Redesigning a helical minibinder against SepF

The target is the cell division protein SepF from Acholeplasmataceae: MGFFSKSKQQTTRELPNYQKESITNSFERIIFEHITTDEDEYIMTLAQELLSGNPLVLNFEEQSPDSANKIMAFLSGVIFAVEGQIVQISQKVFLFAREQDFKDGTLKQFIDEYKE

The starting design is a minibinder of 67 residues: SEEIKEKYSKVFEKIERLVEENPEEAKKEIENLKKEVLATDDPDVMYEIIKVIGEGLDLLAIHEANN

Predicted complex (target, then binder):
């Protein structure tokens, strides 16, 4: 009965090859990006990661307010579509994730440790 | 493409009217767009749908704040 309770460890389904995806916790799937552009093609790559189930941690430190708002507004539409949420984890750093990705507790732990 | 942009511009105009006339129907249209964006592989279609969803949600929020 214990194999579903080992969320902090890799399960027996962990695969050794780059062609096979391991079963990973939500923190391990986070895509970290320091934003340097607001080109539509780049914004779409972020959207596609989120639609594919990869949480995003986006740092807007080098973006103008207008550029940051453009990206945030667009990704808010994606967040609606995947039934997720946006969490501000520092002044210019935001986490984007599906609600289901919070179930294993690793995103909440990350947020709590980041704010310390 | 221009065809995709024109298609979703018309979808947005419909949502714009519905927000004022029947907000619950506007919400249904946005939920349908959610299903479409999850079903498509075309980045141009994805982009336009996401934009309409975001703008439609903004209009609904403004309408609810004023009513």
């Amino acid at each position: 009965m214990g194999f579903f309770s080992k969320s902090k460890q890799q399960t027996t389904r962990e695969l050794p090859n780059y062609q096979k995806e391991s079963i990973t916790n939500s923190f391990e799937r986070i895509i970290f990006e320091h934003i340097t552009t607001d080109e539509d093609e780049y914004i779409m790559t972020l959207a596609q990661e989120l639609l594919s189930g990869n949480p995003l941690v986006l740092n807007f430190e080098e973006q103008s307010p207008d550029s940051a708002n453009k990206i945030m507004a667009f990704l808010s539409g994606v967040i609606f579509a995947v039934e997720g949420q946006i969490v501000q984890i520092s002044q210019k750093v935001f986490l984007f994730a599906r609600e289901q990705d919070f179930k294993d507790g690793t995103l909440k732990q990350f947020i709590d440790e980041y704010k310390e | 493409s221009e065809e995709i942009k024109e298609k979703y511009s018309k979808v947005f105009e419909k949502i714009e009217r519905l927000v004022e006339e029947n907000p619950e129907e506007a919400k249904k249209e946005i939920e349908n767009l959610k299903k479409e964006v999850l079903a498509t592989d075309d980045p141009d279609v994805m982009y336009e749908i996401i934009k309409v969803i975001g703008e439609g949600l903004d209009l609904l929020a403004i309408h609810e704040a004023n009513n």

The site on SepF is mostly helical. One stretch supplies Asp40, Met44, Ala47, Gln48 and Leu51, another supplies Ala73, Phe74, Ser76, Gly77, Val78, Phe80 and Ala81, and Glu83 lies in a loop. From its second helix, the binder rests Ile30 against the target's Phe80 and pairs Lys34 with Glu83. From its third, Met46, Tyr47, Ile50, Ile53 and Leu57 cover the surface from Asp40 and Met44 across to Phe80.

All structures and binding effects described here come from computation, and none has been measured. Each design changes the running best, initially the starting sequence, and is compared with it. Changes are always in the binder, and the residues they touch belong to SepF unless stated otherwise.

The first design is Leu38Ile, in the binder's second helix, where the leucine grazes Leu51, Ala81 and Val82. The change is expected to reduce affinity. Isoleucine keeps only a faint contact with Ala81. It branches closer to the backbone than leucine does, which probably costs it reach and suits a helix less well.

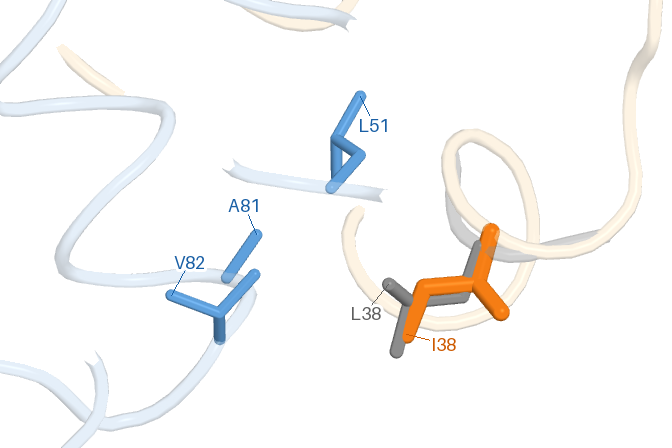
Leu38Ile beside Leu51, Ala81 and Val82, with the old side chain in gray, the new one in orange and the target's residues in blue. In every panel, a dashed line is a polar contact in that particular model; the text follows the consensus of the predictions, so the two can differ.

Leu38Phe/Gly54Leu enlarges both that leucine and a third-helix glycine that only brushes Gly77. The calculation strongly disfavors the pair and finds no reliable binding arrangement. A glycine facing another glycine lets helices approach closely, so a leucine may not fit there, but the phenylalanine could also be responsible.

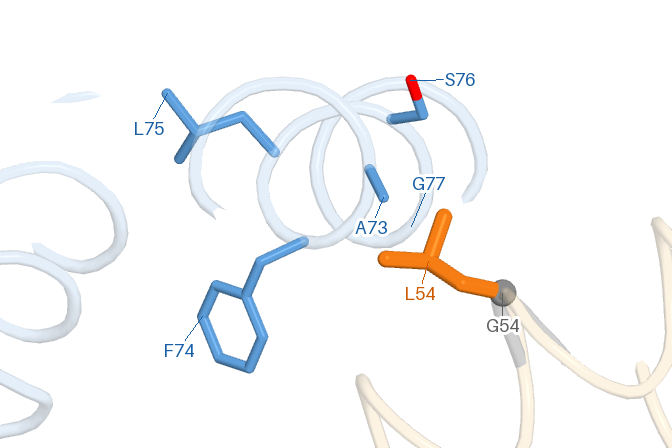
Gly54Leu, laid onto the earlier design's pose, with target residues Ala73 through Gly77.

Leu57Phe changes a third-helix residue that lies against Phe80. This is computed to be unfavorable. The new ring still meets Phe80, but the binder's Lys34 loses its packing against Glu83. The larger, stiffer side chain may shift how the binder sits.

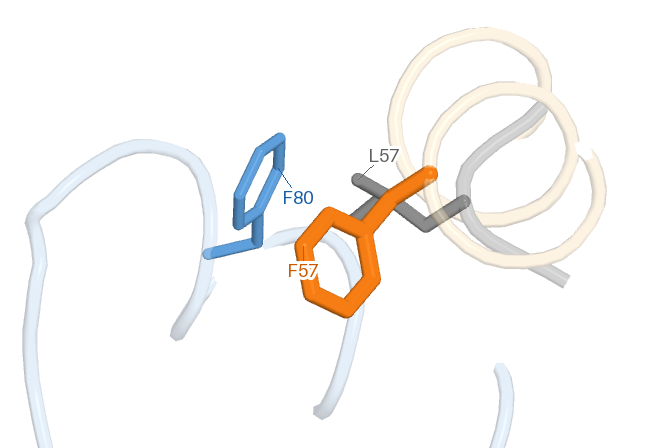
Leu57Phe next to the target's Phe80.

Leu57His tries a different ring at the same contact with Phe80. It is expected to hurt badly, and the binder's placement becomes uncertain. Histidine is much more polar than leucine and is probably a poor cover for a hydrophobic phenylalanine.

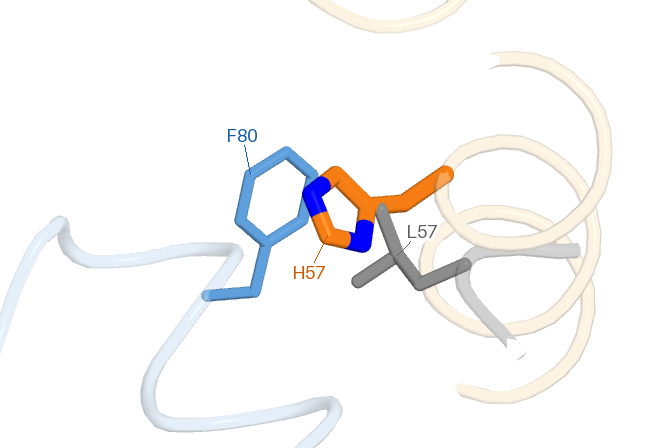
Leu57His with the target's Phe80.

Leu38Tyr returns to the leucine that skims Leu51, Ala81 and Val82. The calculation disfavors it. Tyrosine packs against Leu51 and makes a hydrogen bond to the backbone of Ala81, so the contacts alone do not explain the loss. A rigid ring may be awkward to accommodate here.

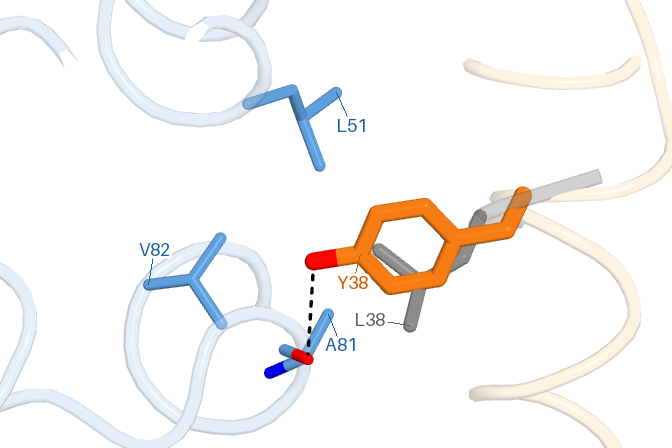
Leu38Tyr among the target's Leu51, Ala81 and Val82.

In Lys34Glu/Leu57Phe, the phenylalanine opposite Phe80 is combined with replacement of a lysine that lies along Phe80, Ala81 and Glu83 and forms a salt bridge with the last. Affinity is expected to fall sharply, and no dependable complex emerges. Leu57Phe alone cost less, which suggests that the glutamate adds harm, plausibly by setting a negative charge against Glu83.

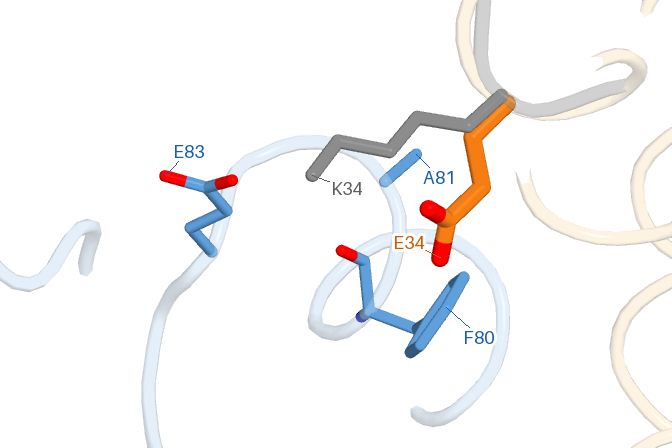
Lys34Glu, laid onto the earlier design's pose, with Phe80, Ala81 and Glu83.

Leu38Asn puts a small amide in place of the leucine's light contacts with Leu51, Ala81 and Val82. The result is computed to be highly unfavorable. Asparagine makes a hydrogen bond to the Ala81 backbone but no packing contacts. That bond apparently cannot make up for a polar group in nonpolar surroundings, and asparagine is also a weak helix former.

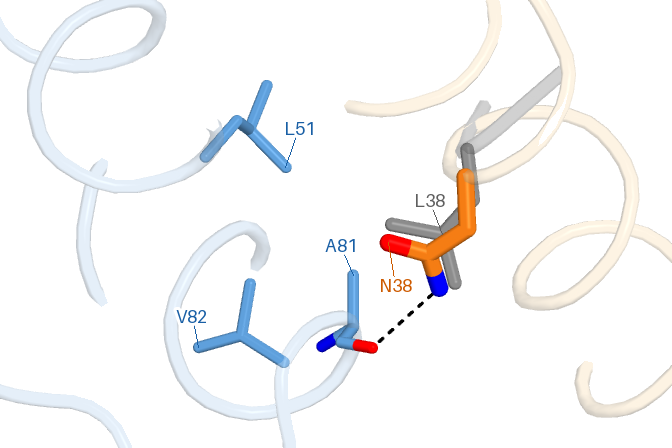
Leu38Asn near the target's Leu51, Ala81 and Val82.

Leu57Thr shortens the side chain that leans on Phe80 and gives it a hydroxyl. It is strongly disfavored by the calculation, which cannot place the binder with confidence. As with histidine, the likely trouble is lost hydrophobic surface against the ring.

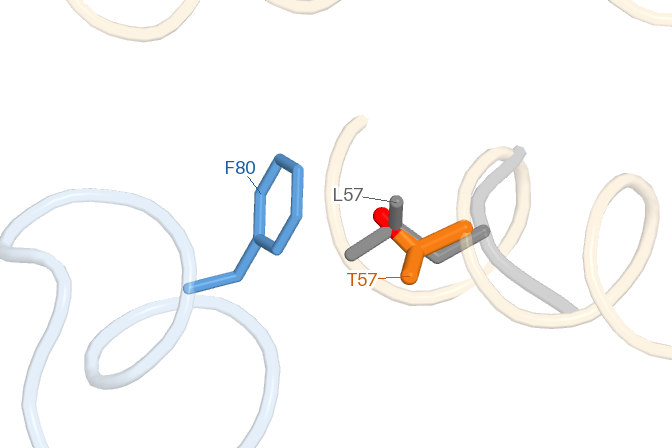
Leu57Thr opposite the target's Phe80.

Met46Gln changes a third-helix methionine that packs against the target's Met44. This is expected to enhance affinity greatly. Glutamine retains the Met44 contact and adds a hydrogen bond to Gln48. It is about as long as methionine, so it can probably do the same packing while offering a polar tip to a polar neighbor. The design becomes the running best.

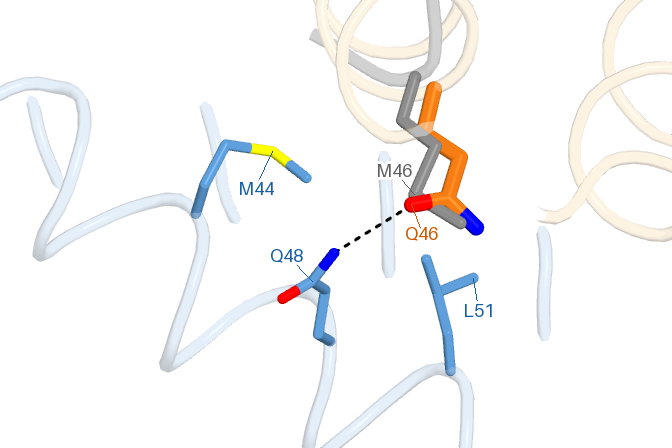
Met46Gln with the target's Met44, Gln48 and Leu51.

Ile30Leu/Asn32Ile alters two residues in the second helix: Ile30 touches Phe80, while Asn32 has no consistent contact with SepF. The calculation favors the pair. Leu30 still meets Phe80 and Ile32 still makes no lasting contact, so the contacts do not account for the gain. A better fit to the ring or a steadier helix could contribute, and neither change can be credited alone. Both join Gln46 in the running best.

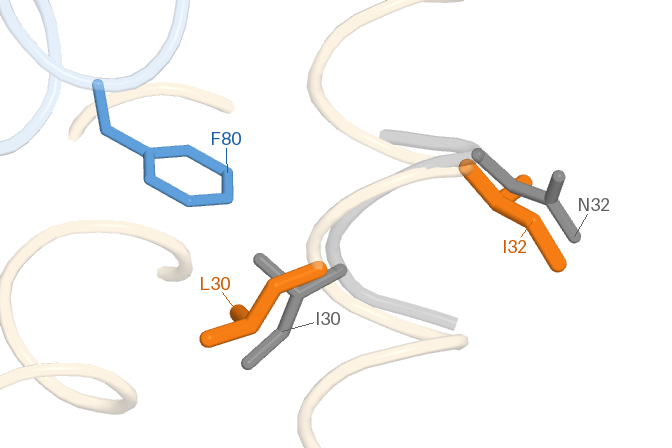
Ile30Leu/Asn32Ile, shown with the target's Phe80.

Leu38Met offers an unbranched chain where leucine grazes Leu51, Ala81 and Val82. Predicted affinity is essentially unchanged. Methionine packs against Ala81 and Val82, and its flexible, nonpolar chain seems to stand in for leucine in a way that isoleucine, tyrosine and asparagine do not. The running best keeps Leu38.

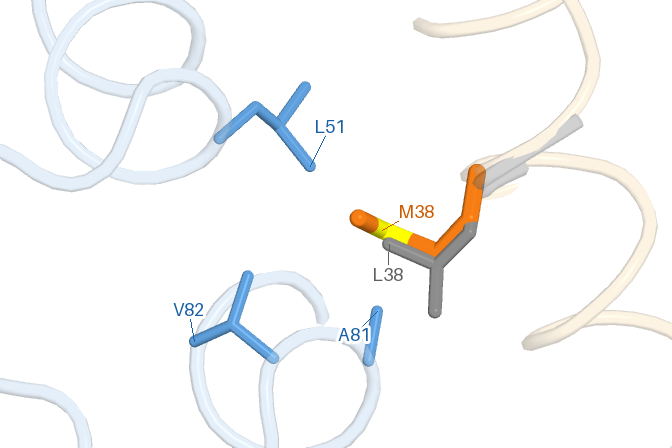
Leu38Met beside the target's Leu51, Ala81 and Val82.

Leu57Val puts a smaller hydrocarbon at the contact with Phe80. The change is expected to hurt. Valine still touches the ring, but probably covers less of it and is less comfortable in a helix. Across the replacements at this position, the nonpolar ones cost less than the polar ones, and none matches leucine.

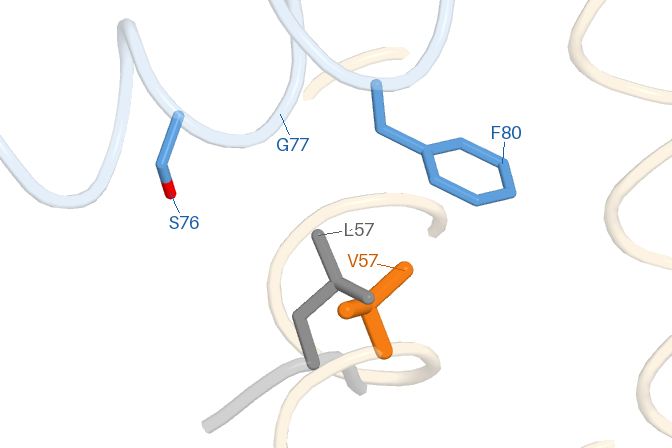
Leu57Val with the target's Ser76, Gly77 and Phe80.

Lys34Ser/Tyr47Leu replaces the lysine paired with Glu83 and a third-helix tyrosine that, in the running best, hydrogen-bonds to Asp40 and packs against Asp40, Met44 and Phe74. Together they are computed to be unfavorable. Serine keeps Phe80 and Ala81 but loses Glu83, and leucine keeps Met44 and Phe74 but loses Asp40. Elsewhere in the binder, Lys51 gains a contact with Phe74 and Ile50 comes away from Gly77. Two links to acidic residues vanish at once, and this design cannot tell which matters more.

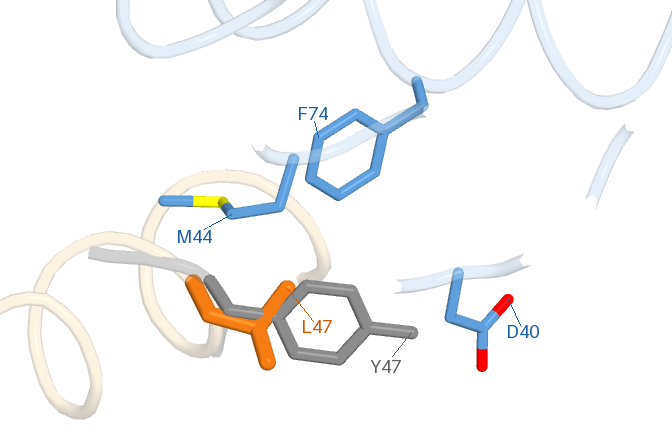
Tyr47Leu with the target's Asp40, Met44 and Phe74.

Ile50Phe enlarges a central residue of the third helix, which sits against Met44, Phe74, Gly77 and Val78. It is expected to help. The ring keeps Phe74 and Val78 and trades Met44 and Gly77 for Ala47 and Leu51, while the binder's Lys51 now packs against Phe74. Phenylalanine appears to reach further into a hydrophobic hollow between the target's helices. Phe50 is carried forward in the running best.

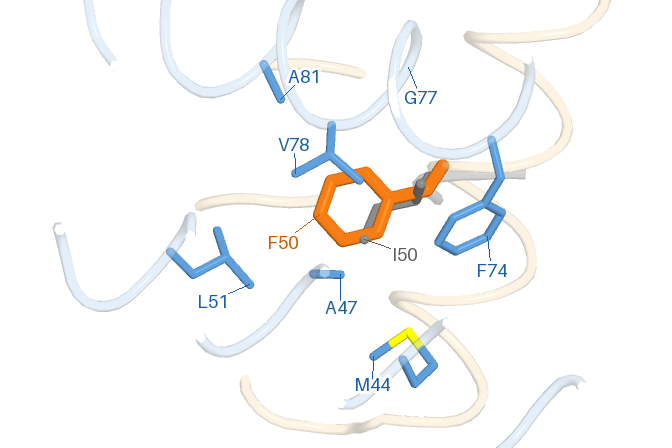
Ile50Phe among the target's Met44, Ala47, Leu51, Phe74, Gly77, Val78 and Ala81.

Lys34His changes the lysine that runs along Phe80 and Ala81 to its salt bridge with Glu83. A large drop in affinity is expected. Histidine touches all three residues and hydrogen-bonds to the Ala81 backbone, and the binder's Phe50 picks up Met44, but the salt bridge is gone. Being shorter and mostly uncharged, histidine probably cannot replace lysine's positive tip. That would also fit the losses in the designs carrying glutamate or serine here.

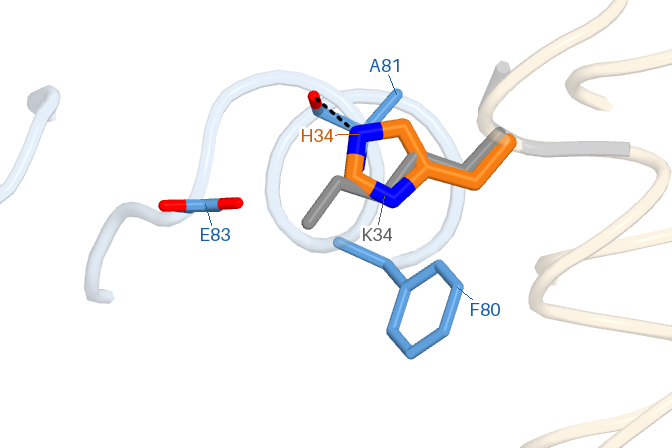
Lys34His with the target's Phe80, Ala81 and Glu83.

Phe50Leu/Lys51Val shrinks two neighbors: the phenylalanine that contacts Ala47, Leu51, Phe74 and Val78, and the lysine lying on Phe74. The calculation disfavors this by a wide margin. Leu50 touches Met44, Phe74 and Val78 but no longer Ala47 or Leu51, while Val51 keeps Phe74. An underfilled hollow would agree with the result for Ile50Phe, though losing the lysine may matter as well.

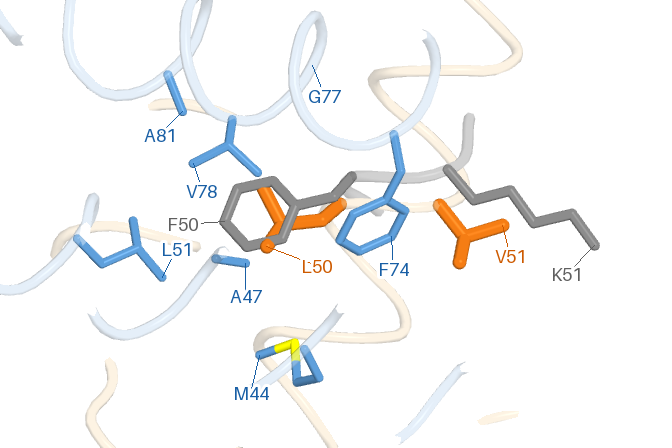
Phe50Leu/Lys51Val with the target's Met44, Ala47, Leu51, Phe74, Gly77, Val78 and Ala81.

Gln46Tyr/Gly54Gln replaces the glutamine that packs against Met44 and bonds to Gln48, along with the glycine that now lightly touches Ala73 and Gly77. The combination is computed to be very unfavorable and yields no trustworthy pose. Tyrosine may disrupt the bond to Gln48, or glutamine may crowd the target's helix. Both designs that enlarge Gly54 lose a clear pose, but each carries a second change, so the case for glycine is only suggestive.

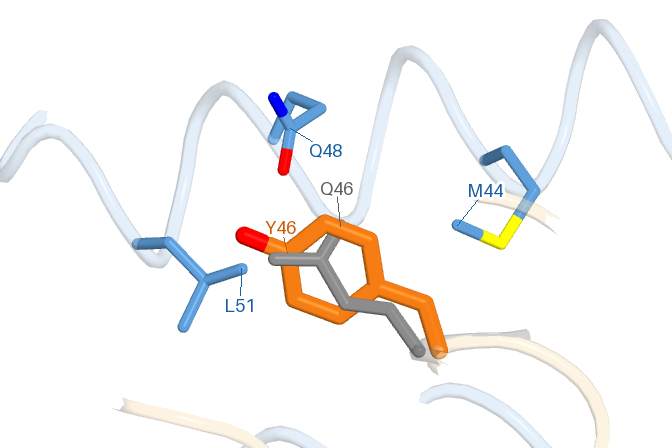
Gln46Tyr with the target's Met44, Gln48 and Leu51.

Tyr47Leu is now tried alone, removing the ring that packs against Asp40, Met44 and Phe74 and the hydroxyl that bonds to Asp40. It is expected to neither help nor hurt. Leucine touches all three residues, and the binder's Lys51 forms a salt bridge with Asp40 that may offset the lost hydrogen bond. This points to Lys34Ser as the likelier cause of the earlier loss, although that design lacked Phe50. Tyr47 stays.

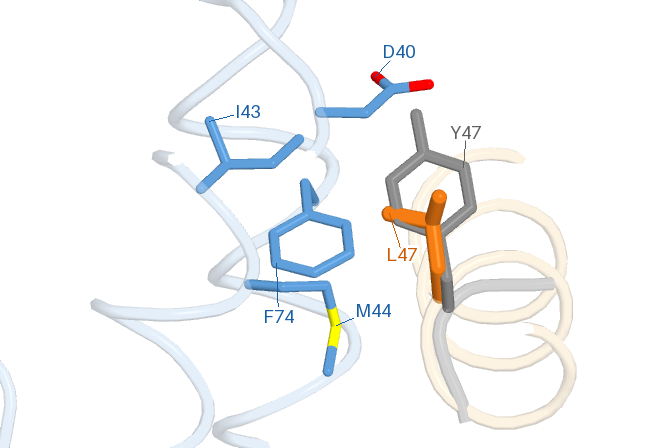
Tyr47Leu with the target's Asp40, Ile43, Met44 and Phe74.

The best design overall carries Ile30Leu/Asn32Ile/Met46Gln/Ile50Phe. It is strongly favored over the start by the calculation, and its interface is predicted with confidence. Its sequence is: SEEIKEKYSKVFEKIERLVEENPEEAKKELEILKKEVLATDDPDVQYEIFKVIGEGLDLLAIHEANN

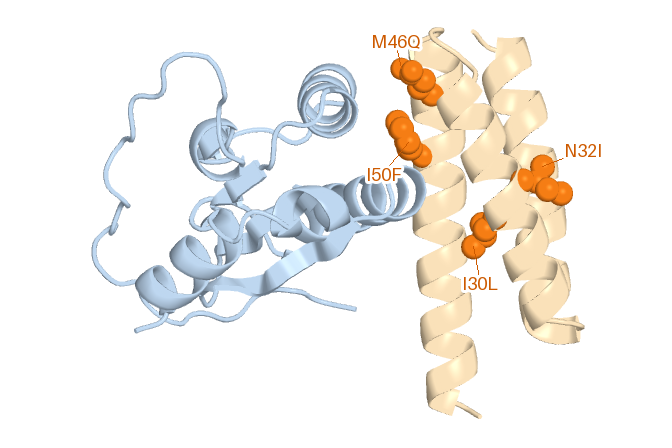
The whole final complex, with SepF in pale blue, the binder in pale orange and the side chains that differ from the start as orange spheres.

Against this face of SepF, the predictions favor a hydrophobic center with well-matched polar groups at its edges. Binder position 50 does best with a phenylalanine reaching Ala47, Leu51, Phe74 and Val78. The target's Phe80 is covered by the aliphatic side chains of Leu30, Ile53 and Leu57, with leucine preferred to every alternative tried at 57. At one edge, glutamine at 46 packs against Met44 and hydrogen-bonds to Gln48, and at the other, lysine at 34 pairs with Glu83. Position 47 accepts tyrosine or leucine against Met44 and Phe74, with Lys51 alongside, and position 38 accepts leucine or methionine.

The predictions argue against giving up the positive charge at 34, putting polar residues at 38 or 57, shrinking the side chain at 50 and, less certainly, adding bulk at Gly54. They also caution against prizing a hydrogen bond for its own sake: every new bond to the Ala81 backbone comes with lower predicted affinity, whereas the favored bond to Gln48 is added with the existing packing intact.